The target is an Lrp/AsnC family transcriptional regulator from Paracoccus.

Target sequence: MLDDTDRRILRHLLADPQADNAALADRAGVTTATLWRRLDRLRDRGILRATEARIDWRALGYAVEVSLRFTLDKTEPRAFDRFTAAARQLPEVIEIQTFLGSVDIRLSVIARDMGDWQRIYRDRILGLPHVTDIEPLMLVATIKDTAELTL

Starting binder: RSLSLRELVDRFIESAQDLIENFDEDEVRAFEFRLRRSDGAELHLLMMDTFAAFVEFLEAGDDPEERDRALEDFRDYGDRLRELVDRLERRR

Predicted structure:
Amino acid sequence: MLDDTDRRILRHLLADPQADNAALADRAGVTTATLWRRLDRLRDRGILRATEARIDWRALGYAVEVSLRFTLDKTEPRAFDRFTAAARQLPEVIEIQTFLGSVDIRLSVIARDMGDWQRIYRDRILGLPHVTDIEPLMLVATIKDTAELTL
Amino acid sequence: RSLSLRELVDRFIESAQDLIENFDEDEVRAFEFRLRRSDGAELHLLMMDTFAAFVEFLEAGDDPEERDRALEDFRDYGDRLRELVDRLERRR
């Protein structure tokens, strides 16, 4: 059960994940000793997981990101395993998501520009096995880039 | 439920034109379409070419020559998409 102190700590941590412990403690209205104990407890309970690095692919020259949803051939029992094995080999695929109860697989694919994307689609995506349908979703702009959580 | 190939192409072109006319860069925008693998690689690639022209229009910013070139390319690809659909439907 999260109490009010835990919620304040998490709120400020989400607002500035790079804050050091002294800044976080001050913002949350606790001592650094209290902050450490609370964070340690949240980690032990699995509520707070490891911090991950996020890469801004656009800053590294990957101007295109496409979400692709795939429907697989339901008559082939090994379609899922074969598709995912092939997709894992593609360096431009930065995320693979699967959904229980259907053969919906979503890939996130990055490319340097639209010409590079067309090459990747032609040479790699269309070659993925056991595909019935492909539904590309192109992100044009992002309005909100932070987690929205009411604690 | 199931769209004809003509309906799919028309919806794609119309959706891209709507985004061009109503685009707000402060808004989350997604442009999506559904393609069947059985429709063939030529259709898939030509739709990607058309989408690339749409992106070139967005990236042109306020440069009228680049915007005009991108729009001309978009219209050309749209005409080619419709021609391809006509050809594919005649084979059915």

All structures and binding effects described here are inferred by computation, not observed in experiments.

## Round 1: positions 35 and 36

The starting binder, our first reference, receives two strand mutations: L to F at position 35 and R to K at position 36. L35 shares a backbone hydrogen bond with target I134, while R36 grazes target T132 and D133. The pair ranks worse. No reliable binding arrangement emerges, and neither mutation can be singled out.

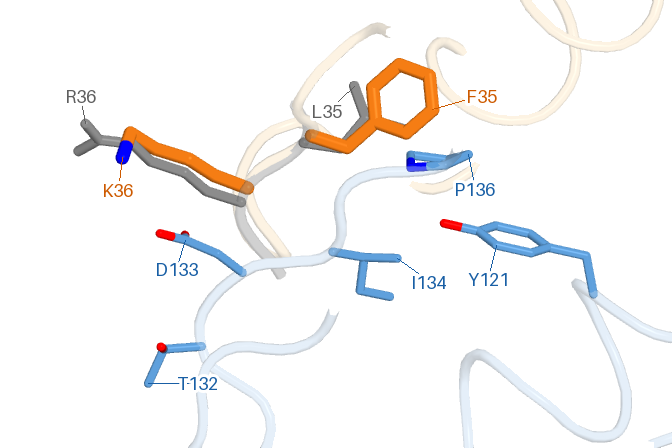
L to F at position 35 and R to K at position 36, with old side chains gray, new ones orange, and target residues, including Y121, D133 and I134, blue. In every panel, a dashed line is a polar contact in that particular model; a bond that most other predictions lack is treated as absent in the text.

## Round 2: position 35

L to V at position 35 alters only the residue paired with target I134. This is predicted to be deleterious, and the binder's placement becomes uncertain. Valine can make the same backbone bond, so leucine's longer shape probably matters.

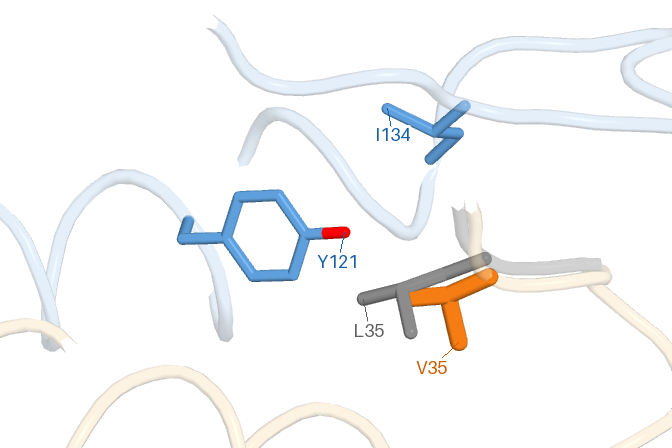
L to V at position 35, beside target Y121 and I134.

## Round 3: position 28

V to D at position 28 puts a charge on a strand residue that lightly touches target A141 and T142. The mutation is predicted to be neutral and is not kept. D28 hydrogen-bonds to the backbone of target T142, perhaps only repaying the cost of shedding water.

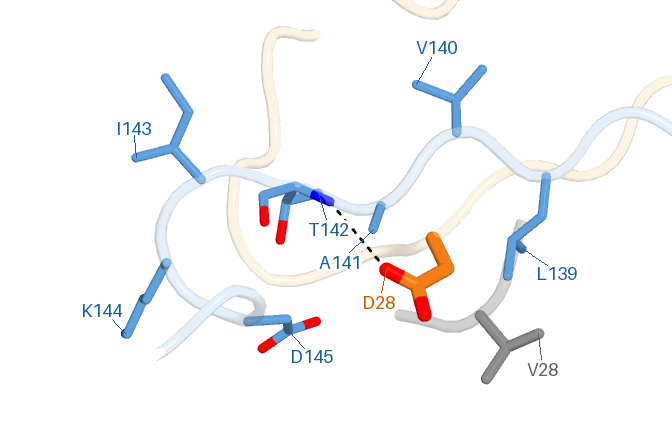
V to D at position 28, near target A141 and T142.

## Round 4: positions 28 and 54

V to S at position 28 accompanies F to L at position 54, in the second helix. V28 skims target A141 and T142, and F54 skims target V140. The modelled interface improves, making this the reference. S28 touches the target only lightly and L54 has no lasting contact, but binder E27 gains a backbone hydrogen bond with target T142. Together, the mutations may let the strands pair further along.

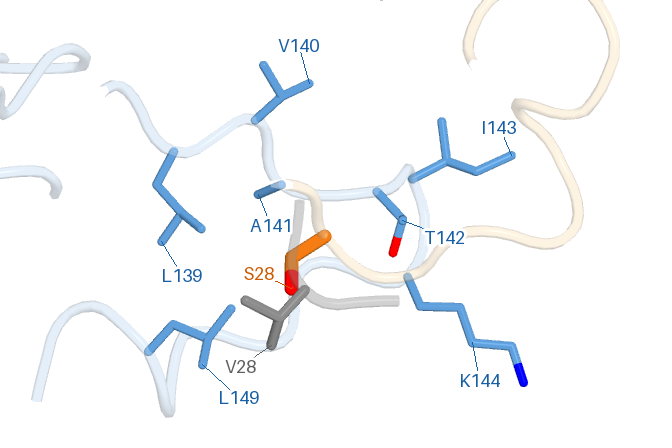
V to S at position 28, near target L139 through K144.

## Round 5: positions 45 and 51

The second helix receives L to A at position 45 and F to H at position 51. L45 rests against target R122, and F51 against target M114, M138 and V140. The variant ranks far worse, with no dependable model of the complex. Both mutations reduce hydrophobic surface, a plausible cause, though their effects cannot be separated.

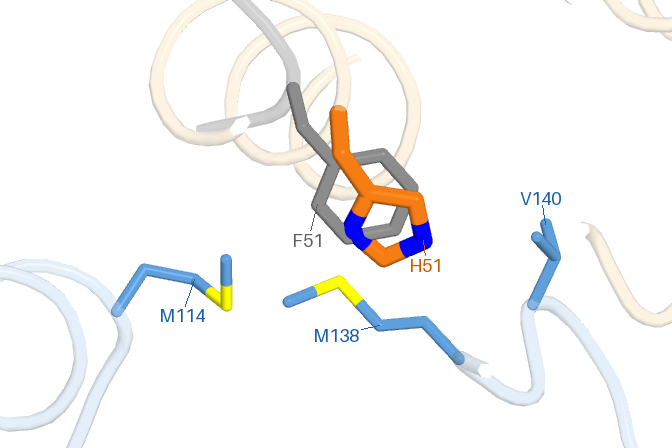
F to H at position 51, among target M114, M138 and V140.

## Round 6: position 44

H to A at position 44 removes a ring that hydrogen-bonds to target Y121 and lies against both it and target L126. This is predicted to weaken binding greatly. The binder can no longer be placed reliably, suggesting that histidine's combination of polar bonding and packing anchors the helix.

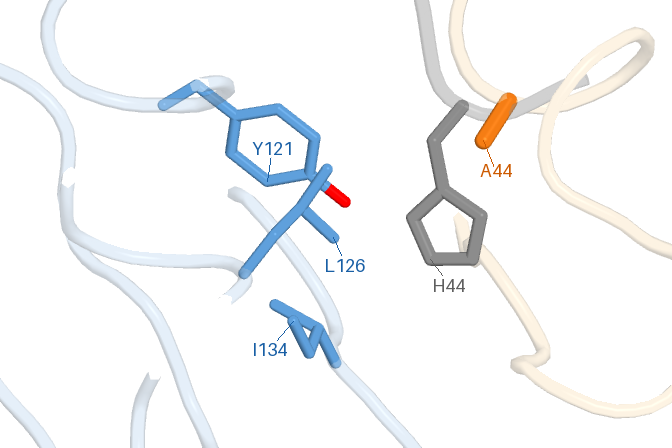
H to A at position 44, facing target Y121, L126 and I134.

## Round 7: position 31

F to V at position 31 changes a residue whose backbone pairs with target M138 and whose ring meets target V140. The modelled interface deteriorates. V31 keeps the backbone bond and binder A30 reaches target L137, but positions 31 and 51 both lose V140, and binder E27 loses its bonds to target T142. The ring probably holds this hydrophobic cluster together.

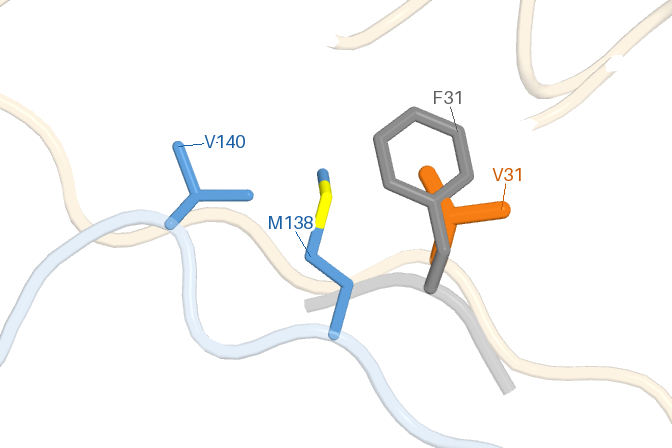
F to V at position 31, beside target M138 and V140.

## Round 8: position 34

R to M at position 34 replaces an arginine that forms a salt bridge with target D133 and lies along target E135. The mutation is predicted to be strongly deleterious, leaving no trustworthy bound structure. A nonpolar side chain likely suits this acidic patch poorly.

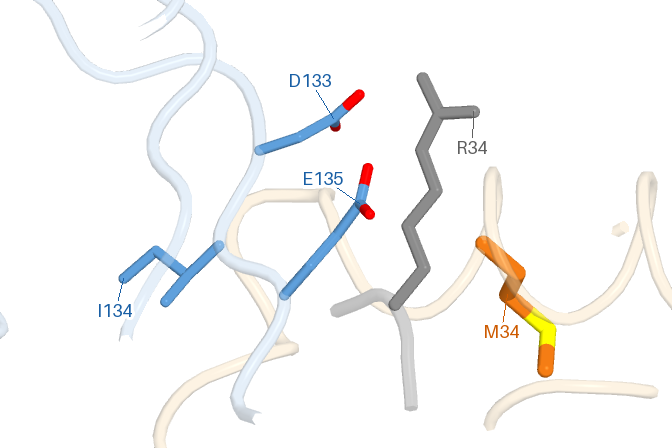
R to M at position 34, overlaid on the reference pose near target D133 and E135.

## Round 9: positions 35 and 44

V and A now appear together: L to V at position 35, which pairs with target I134, and H to A at position 44, which contacts target Y121 and L126. The combination ranks far worse. Its placement is unresolved, and neither mutation appears to compensate for the other.

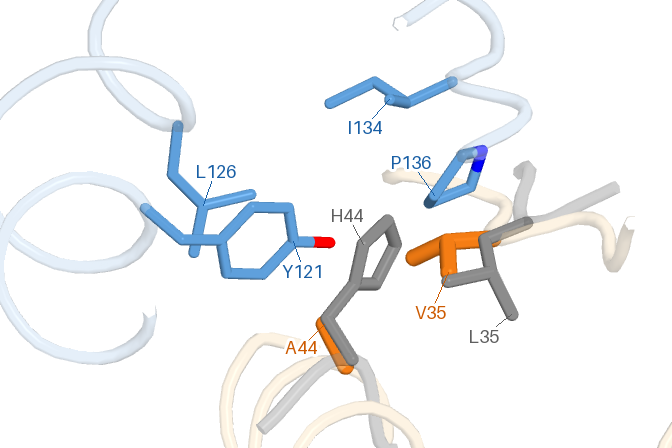
L to V at position 35 and H to A at position 44, near target Y121, L126 and I134.

## Round 10: position 36

R to Y at position 36 introduces a ring where arginine only brushes target T132 and D133. It is predicted to weaken binding. Y36 settles against D133, but binder E27 and R29 lose their backbone bonds to target T142 and V140. The local contact may come at the expense of pairing further along the strand.

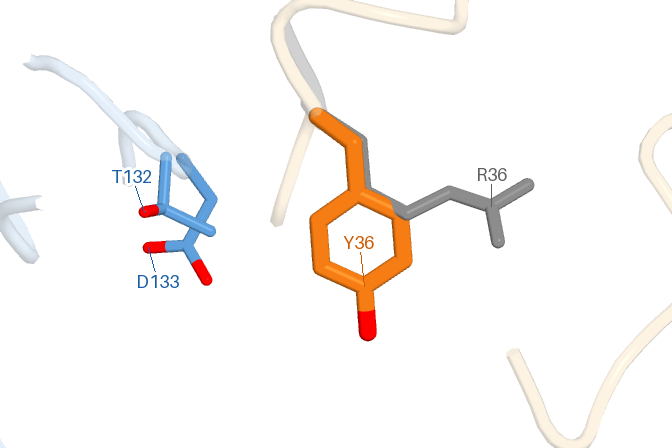
R to Y at position 36, beside target T132 and D133.

## Round 11: positions 27 and 34

E to T at position 27 is combined with R to N at position 34. E27 bonds through its backbone to target T142, while R34 engages target D133 and E135. The variant ranks about the same, so the reference stands. T27 makes no persistent contact, and N34 hydrogen-bonds to E135. Set beside round 8, this suggests that position 34 needs polarity more than charge, although the second mutation clouds the comparison.

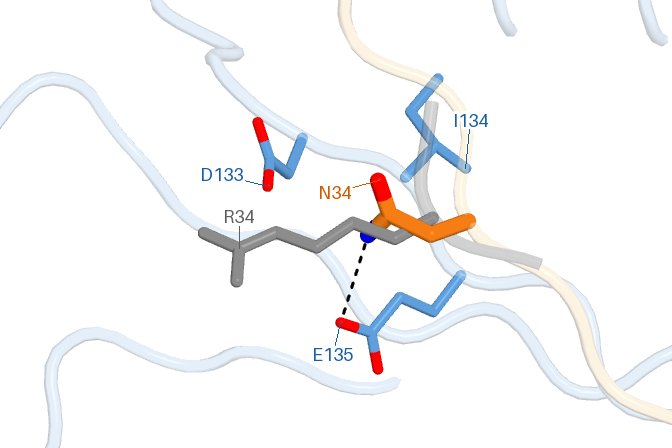
R to N at position 34, near target D133 and E135.

## Round 12: position 37

R to L at position 37 changes a loop residue that hydrogen-bonds to the backbone of target L126 and pairs with target T132. The mutation is predicted to be beneficial and joins the reference. L37 keeps the backbone pairing and nestles against target V131, T132, D133 and I134, while binder E25 and L58 gain contacts with target T142. Leucine likely suits the nonpolar V131 and I134 better than arginine does.

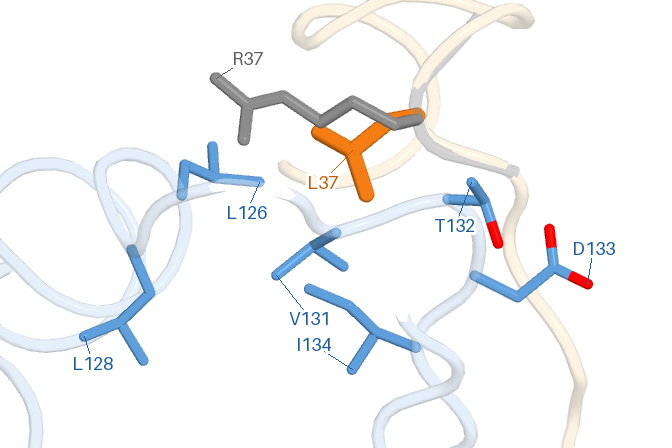
R to L at position 37, among target L126, V131, T132 and I134.

## Round 13: position 32

E to S at position 32 shortens a side chain resting on target L137. The result ranks worse. S32 retains that contact and hydrogen-bonds to target E135, yet binder R34 loses its packing against E135, and binder E25 and E27 lose bonds to target T142. These losses may outweigh the new bond.

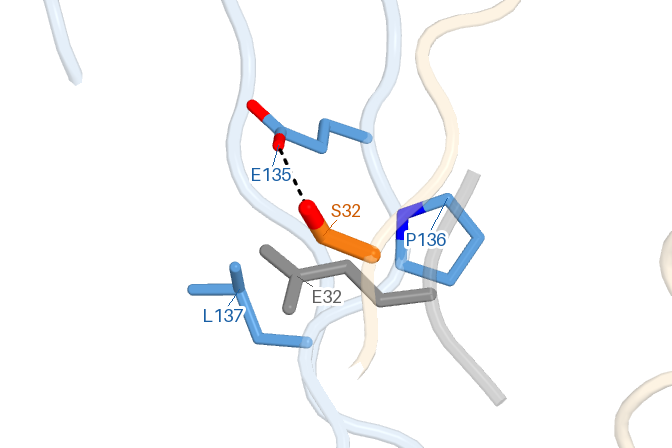
E to S at position 32, beside target E135 and L137.

## Round 14: position 52

A to V at position 52 enlarges a helix residue sitting against target M114. The modelled interface deteriorates sharply. V52 also reaches target V64 and W117, but the binder shifts, gaining some strand contacts while losing bonds to target T142 and the packing of its F31 against target V140. Valine's extra bulk probably acts as a wedge.

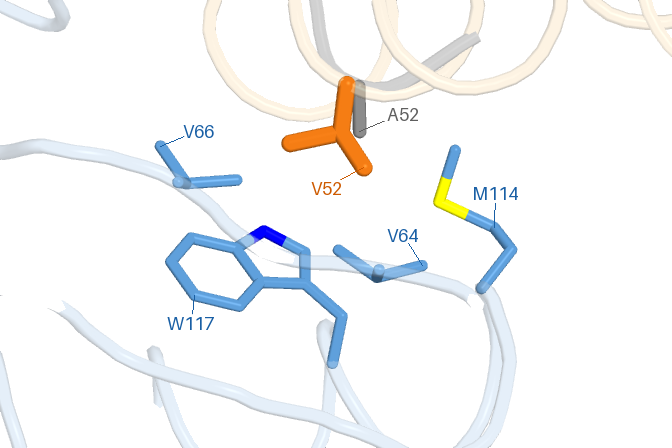
A to V at position 52, near target V64, M114 and W117, with the old binder overlaid on the new pose.

## Round 15: positions 19 and 27

L to Q at position 19, in the first helix, comes with E to Y at position 27. L19 touches target V140, and E27 pairs with target T142. Together they are predicted to be strongly deleterious, and no convincing complex results. Polar glutamine may disrupt the cluster around V140, though the tyrosine could also contribute.

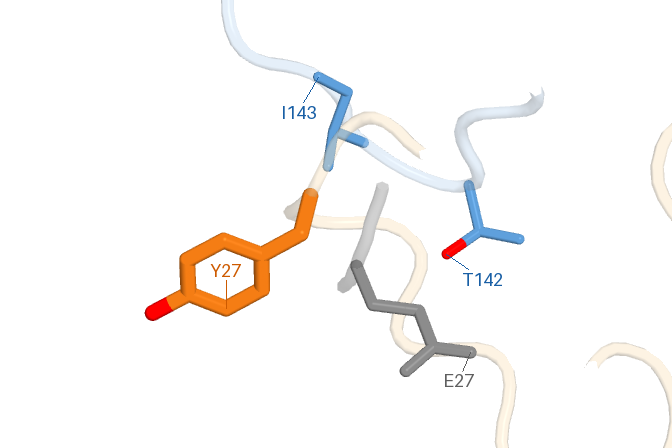
E to Y at position 27, overlaid on the reference pose beside target T142 and I143.

## Round 16: positions 37 and 51

This round pairs L to K at position 37 with F to A at position 51. L37 lies against target V131 through I134, and F51 against target M114, M138 and V140. The variant ranks worse. K37 keeps target T132 and bonds to the backbone of target L126, much as arginine did, while A51 retains only M138. Reduced hydrophobic packing at either site could be responsible.

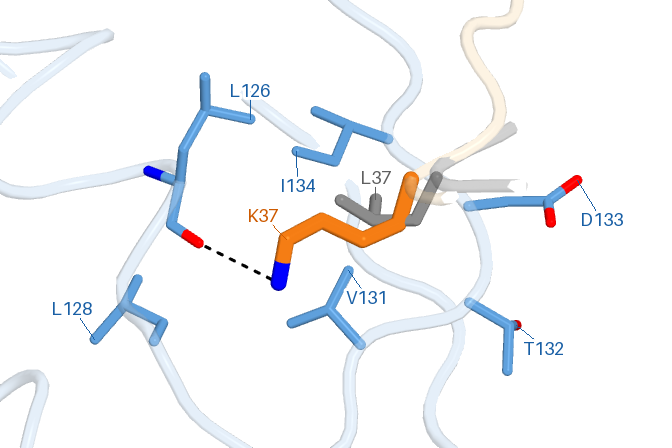
L to K at position 37, among target L126, V131, T132 and I134.

## Round 17: positions 32 and 52

E to S at position 32 and A to V at position 52 alter residues touching target L137 and M114, respectively. The pair is predicted to weaken binding greatly. S32 again bonds to target E135 and V52 reaches target W117, but bonds to target T142 are lost. Serine apparently cannot offset the larger side chain at position 52.

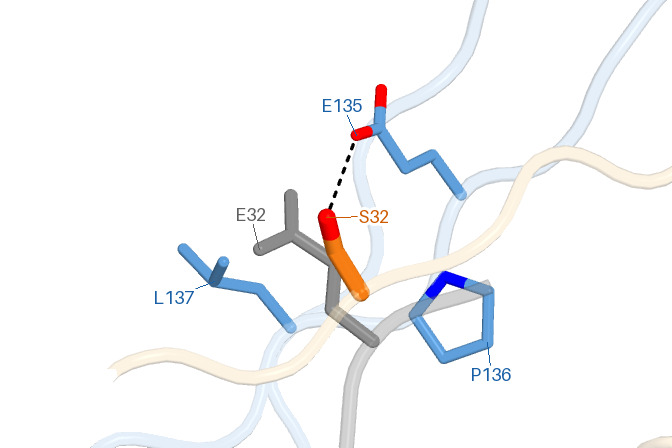
E to S at position 32, near target E135, P136 and L137.

## Round 18: position 41

A to R at position 41 lengthens a helix residue that scarcely reaches target L126. The modelled interface improves, and the mutation is kept. R41 now lies against L126, while binder E32 and A52 gain contacts with target E135 and Q118, respectively. Arginine's long hydrocarbon stem probably covers the leucine while its charge stays in water.

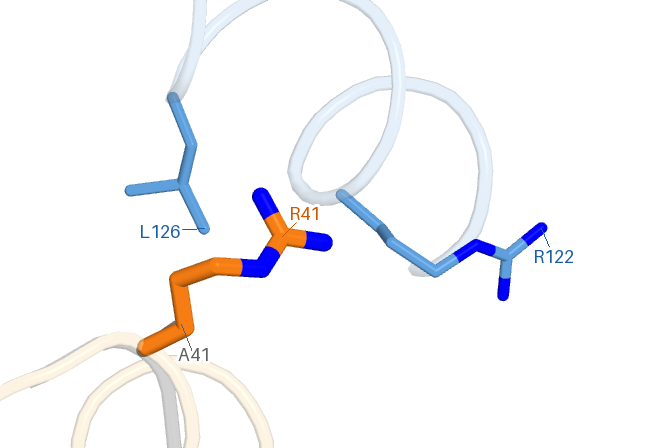
A to R at position 41, beside target R122 and L126.

## The final design and what the target favors

The best design ranks far better than the start, and its interface is predicted with confidence. It carries V to S at position 28, R to L at position 37, A to R at position 41 and F to L at position 54.

Final binder: RSLSLRELVDRFIESAQDLIENFDEDESRAFEFRLRLSDGRELHLLMMDTFAALVEFLEAGDDPEERDRALEDFRDYGDRLRELVDRLERRR

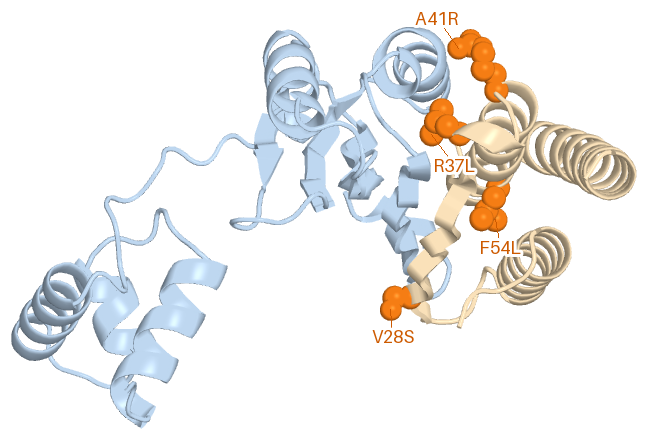
The final complex, with the target pale blue, the binder pale orange and the mutated side chains as orange spheres.

The predictions favor a binder whose backbone, at positions 27 to 37, pairs with the target strand from T142 back to T132. Along it, they prefer leucine at 35 and 37, glutamate over serine at 32, arginine over tyrosine at 36, and a polar side chain at 34 facing target D133 and E135. Binder L19, F31 and F51 form a hydrophobic cluster around target V140.

On the second helix, the predictions favor histidine at 44 against target Y121, long side chains at 41 and 45 against target L126, and a small alanine at 52 against target M114. They disfavor trimming the rings at 31 and 44, adding bulk at 52, and gaining a local contact at the cost of the strand pairing.